The starting design was a 76-residue helical minibinder, modelled with its third and fourth helices against the target, a DUF771 domain-containing protein. All structures and binding outcomes described here came from computation rather than experiment.

Target sequence: MQALKVAAVPMHVKNMDKYVLVDKEAYNKLLDQTTHGRTWIMDDLRIWCGDKSIKWIKENILENPKYSRQIGRMEQQGQIIHKGRGSAWKFKASVMADFLESHWEELPW

Starting binder sequence: MLSEEEKKEIKKLIIEAIERLKSDDPYLNKAVNALIEAVESGDMKAVDDAMDDVIYYDPEAQDVFPYVIDLLEKLQ

From helix 3 of the binder, Lys45 paired with target Glu63, Asp49 and Asp52 paired with target Lys58, and Tyr56 lay against target Asp43, Arg46 and Ile54. Binder Met44, Asp48, Met51 and Ile55, joined by Gln62, Phe65 and Ile69 from helix 4, lined a target loop running from Arg85 to Trp89. Each step mutated the best design so far, termed the reference.

In step 1, the binder bearing Asp52→Pro and Ile55→Thr was predicted to bind worse than the reference. Asp52 had bridged to target Lys58 and hydrogen-bonded to Trp89, while Ile55 had covered target Gly86, Ser87 and Ala88. No reliable pose emerged. Proline removes the charge and can distort a helix, and threonine offers less nonpolar surface, so either could have contributed.

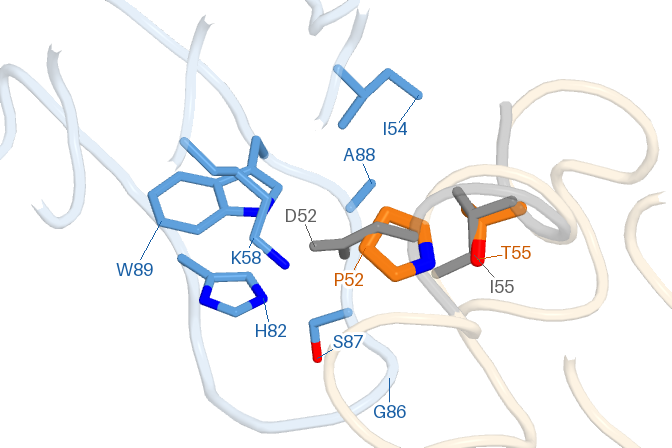
Asp52→Pro and Ile55→Thr overlaid on the earlier pose near target Lys58 and Gly86 to Trp89, with old side chains gray, new ones orange and target residues blue. Only one of the repeated predictions is pictured each time, with dashes for its possible hydrogen bonds; the text follows the consensus of the predictions, so the two can differ.

Bearing Ile55→Ala and Gln62→Pro in step 2, the binder was expected to bind less strongly. Gln62 had rested on target Ala88 and hydrogen-bonded to its backbone. Proline cannot donate such a bond, and alanine has little reach toward the loop. The binder could not be placed with confidence.

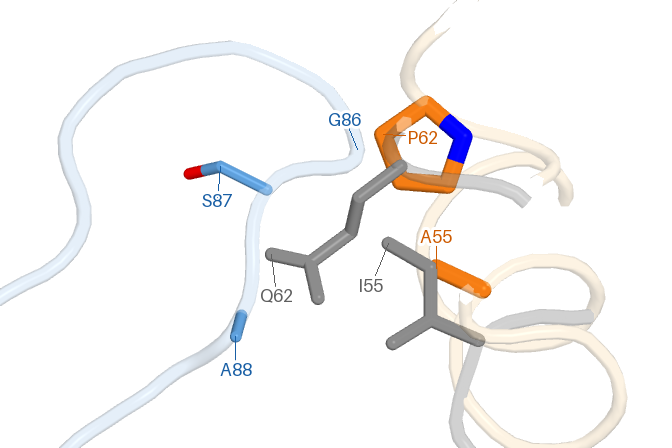
Ile55→Ala and Gln62→Pro beside target Gly86, Ser87 and Ala88.

When Ile55→Ser alone was introduced in step 3, predicted binding declined. The pose was again uncertain, suggesting that covering the target loop at Gly86 to Ala88 took a sizeable hydrophobic side chain.

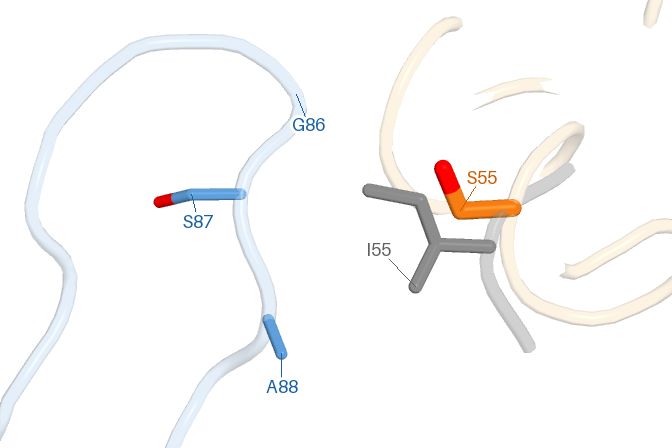
Ile55→Ser beside target Gly86, Ser87 and Ala88.

In step 4, the binder carrying Phe65→Val was modelled as binding worse than the reference. The phenyl ring had lain against target Gly86, where the absence of a side chain exposes the backbone. Valine was probably too short to replace it, and no dependable pose was found.

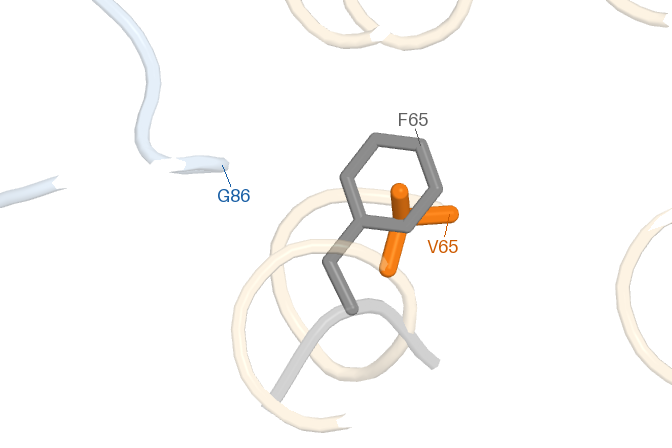
Phe65→Val overlaid on the earlier pose near target Gly86.

With Ile69→Asn in step 5, the binder was predicted to bind more strongly. Isoleucine had simply leaned on target Arg85, whereas asparagine hydrogen-bonded to both its backbone and its side chain, a plausible source of the gain. Binder Asp48 also switched its salt bridge from target Arg85 to Lys58, and both it and Asp49 now lay near the like-charged target Glu63. This variant became the reference.

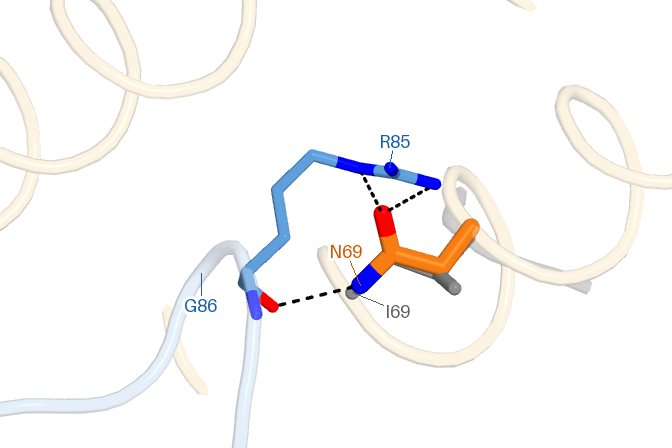
Ile69→Asn beside target Arg85 and Gly86.

When Ile55→Leu and Asp58→Asn were introduced in step 6, computed binding held about steady. Leucine kept contact with target Ser87 and Ala88 but not Gly86, and binder Gln62 lost its hydrogen bond. Binder position 58, in a loop, had no lasting target contact in either form. The result fitted a need for hydrophobic bulk at position 55, but the mutations were not retained.

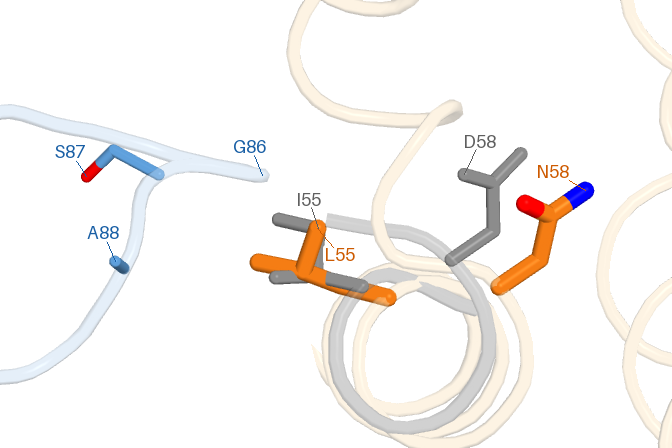
Ile55→Leu and Asp58→Asn, with target Gly86, Ser87 and Ala88.

In step 7, the binder bearing Lys45→Leu and Asp48→Glu was predicted to bind far worse than the reference. Leucine could not preserve the salt bridge from Lys45 to target Glu63, and glutamate lengthened an acid already close to that same negative charge. No credible pose remained, and the two effects could not be separated.

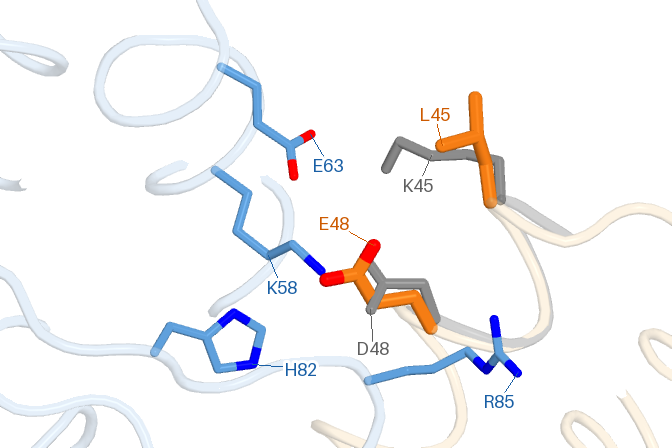
Lys45→Leu and Asp48→Glu near target Lys58, Glu63 and Arg85.

Bearing Met51→Leu and the reversion Asn69→Ile in step 8, the binder was expected to bind much less strongly. Its placement became uncertain. The reversion removed the amide that bonded to target Arg85, and branched leucine may have fitted Arg85 and Gly86 less well than flexible methionine had.

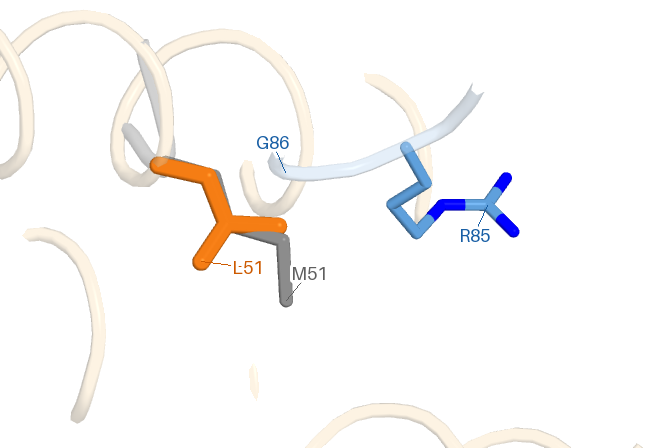
Met51→Leu beside target Arg85 and Gly86.

When Asp49→Tyr and Phe65→Tyr were introduced in step 9, predicted binding fell sharply. The first removed an acid paired with target Lys58, and the second added a hydroxyl to the ring covering target Gly86. Without a trustworthy pose, neither could be singled out.

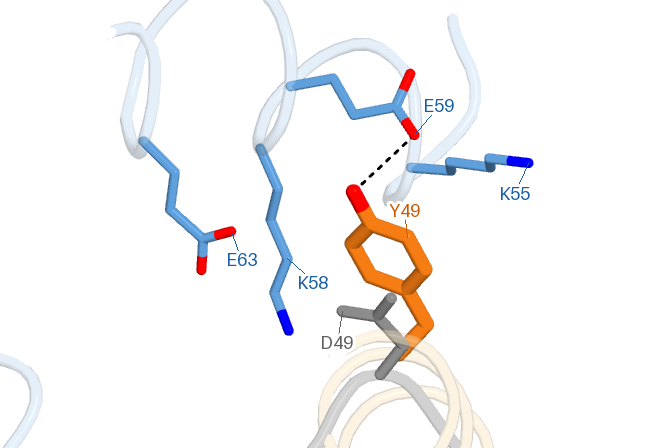
Asp49→Tyr near target Lys55, Lys58, Glu59 and Glu63.

In step 10, the binder carrying Met1→Ser was modelled as binding about as well as the reference. Neither residue at this terminus engaged the target consistently, and the mutation was not kept.

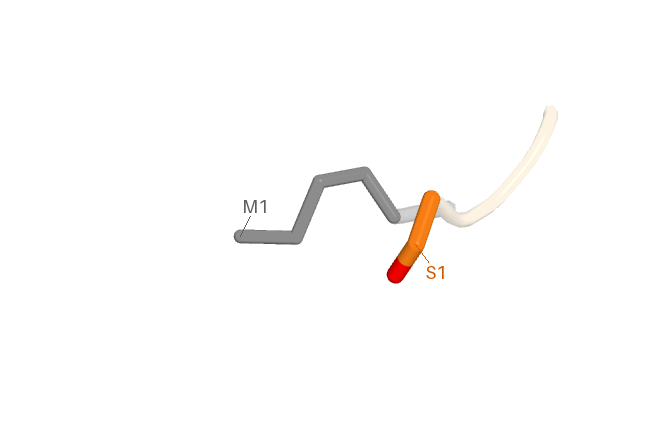
Met1→Ser, with no target residue close enough to be drawn.

With Asp49→Glu and Asp52→Tyr in step 11, the binder was predicted to bind much less strongly. Both aspartates had paired with target Lys58. Glutamate preserved one charge, but tyrosine replaced the other with a bulky ring where Asp52 had also bonded to target Trp89. The complex could not be modelled reliably.

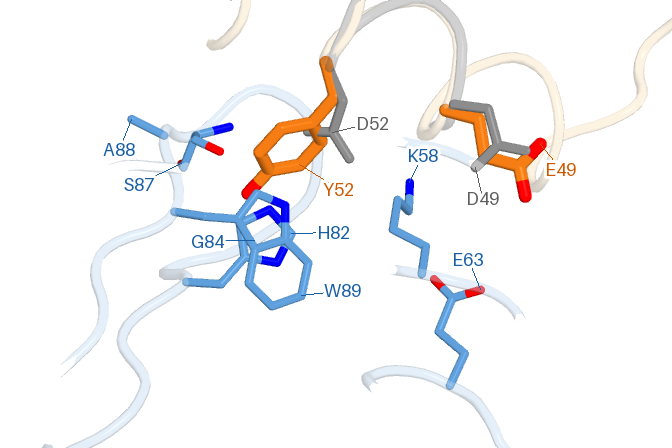
Asp49→Glu and Asp52→Tyr overlaid on the earlier pose near target Lys58, Glu63 and Trp89.

When Leu72→Val was introduced in step 12, computed binding was essentially unchanged. Both side chains on helix 4 only grazed target Arg85, so there was apparently little to lose. The reference stayed as it was.

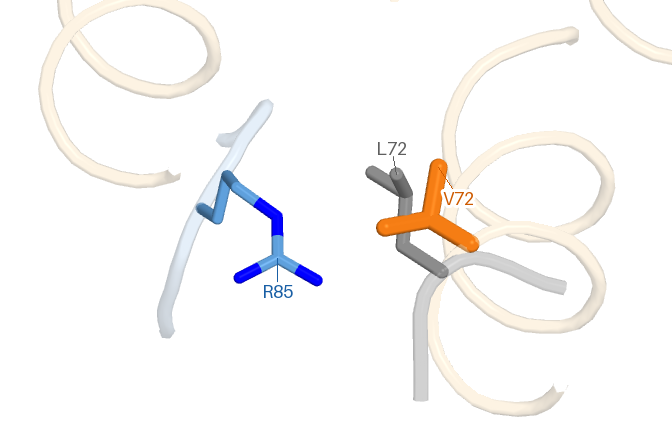
Leu72→Val near target Arg85.

In step 13, the binder bearing Tyr56→Leu and Asp58→Asn was predicted to bind far better than the reference. Leucine gave up the tyrosine's hydrogen bonds to target Asp43 and Arg46 but still nestled against both and against Ile54. Binder Asp52 shifted its packing from target Lys58 to Ile54 while keeping its salt bridge, and Asn58 stayed clear of the target. A compact nonpolar side chain may have suited this helical patch better, although neither mutation was tested alone. Both were carried forward.

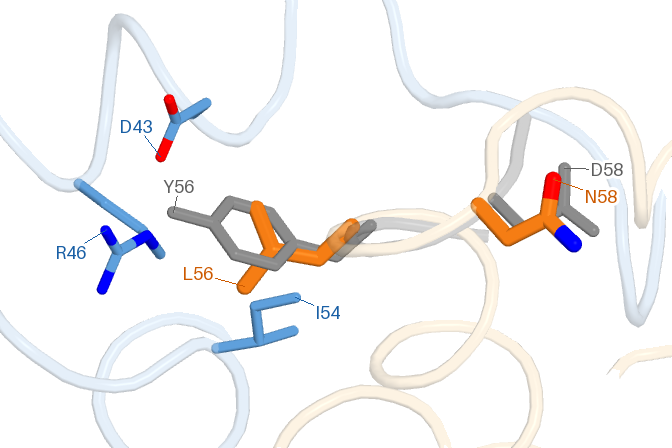
Tyr56→Leu and Asp58→Asn, with target Asp43, Arg46 and Ile54.

Bearing Asp52→Val in step 14, the binder was expected to bind much less strongly. No convincing pose was obtained. Valine could supply neither the salt bridge to target Lys58 nor the hydrogen bond to Trp89, and this single mutation suggested that losing the carboxylate had also mattered in steps 1 and 11.

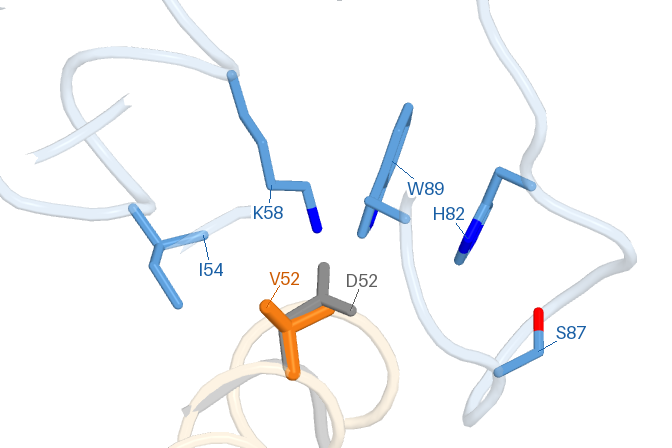
Asp52→Val overlaid on the earlier pose near target Ile54, Lys58 and Trp89.

When Gln62→Leu and Glu73→Asp were introduced in step 15, predicted binding improved. Leu62 lacked the hydrogen bond to target Ala88 but covered both Ala88 and Ser87, the latter no longer touched by binder Ile55. Asp73 kept the salt bridge that Glu73 had made with target Arg85, and binder Asn69 and Leu72 now packed against that arginine. A snugger fit of helix 4 along the loop may explain the gain, which belonged to the pair. This variant became the reference.

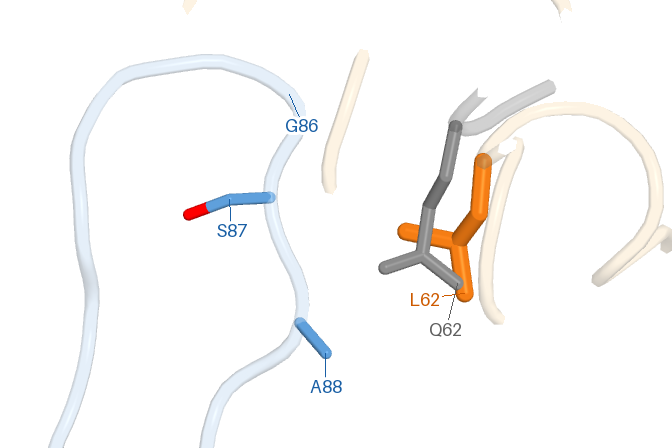
Gln62→Leu beside target Gly86, Ser87 and Ala88.

In step 16, the binder carrying Leu72→Gln was modelled as binding about as well as the reference. Glutamine only brushed target Arg85, so the closer contact made by leucine seemed dispensable. The mutation was not adopted.

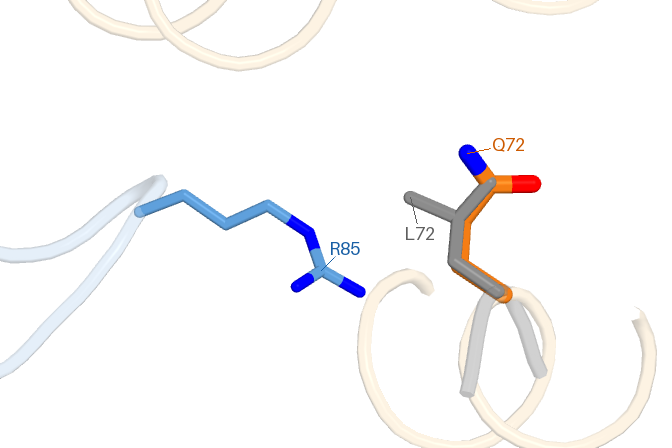
Leu72→Gln near target Arg85.

With Asp53→Phe and Leu72→Glu in step 17, the binder was predicted to bind much less strongly. Phe53, like Asp53, scarcely reached target Ile54, Glu72 made only glancing contact with target Arg85, and binder Leu56 lost its packing against target Arg46. These modest changes did not readily explain so large a drop, and the reference was retained.

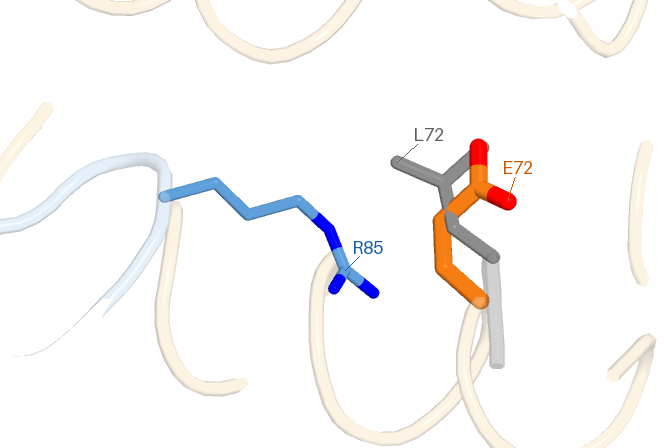
Leu72→Glu near target Arg85.

The best design overall came from step 15 and carried Tyr56→Leu, Asp58→Asn, Gln62→Leu, Ile69→Asn and Glu73→Asp. Its interface was modelled with confidence, and it was predicted to bind far better than the starting design.

Final binder sequence: MLSEEEKKEIKKLIIEAIERLKSDDPYLNKAVNALIEAVESGDMKAVDDAMDDVILYNPEALDVFPYVNDLLDKLQ

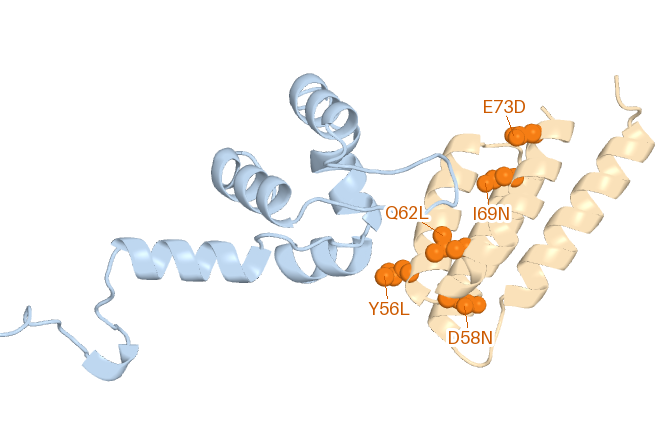
The final complex, with the target pale blue, the binder pale orange and side chains differing from the start shown as orange spheres.

Overall, the predictions favored a binder that covered the target loop at Gly86 to Ala88 with hydrophobic side chains, notably isoleucine or leucine at position 55 and phenylalanine at 65, and that met target Arg85 with hydrogen bonds from Asn69. They also favored Asp52 facing target Lys58 and Trp89. On evidence from paired mutations only, they supported leucine at 56 against target Asp43, Arg46 and Ile54, leucine at 62 and aspartate at 73 along the loop, and keeping Met51 and the charged group of Lys45, Asp48 and Asp49. Binder positions 1 and 72 tolerated the single mutations tried. The changes to avoid were small side chains at 55 or 65, loss of the acid at 52 and, more tentatively, proline in the contacting helices or aromatic rings in place of the aspartates on helix 3.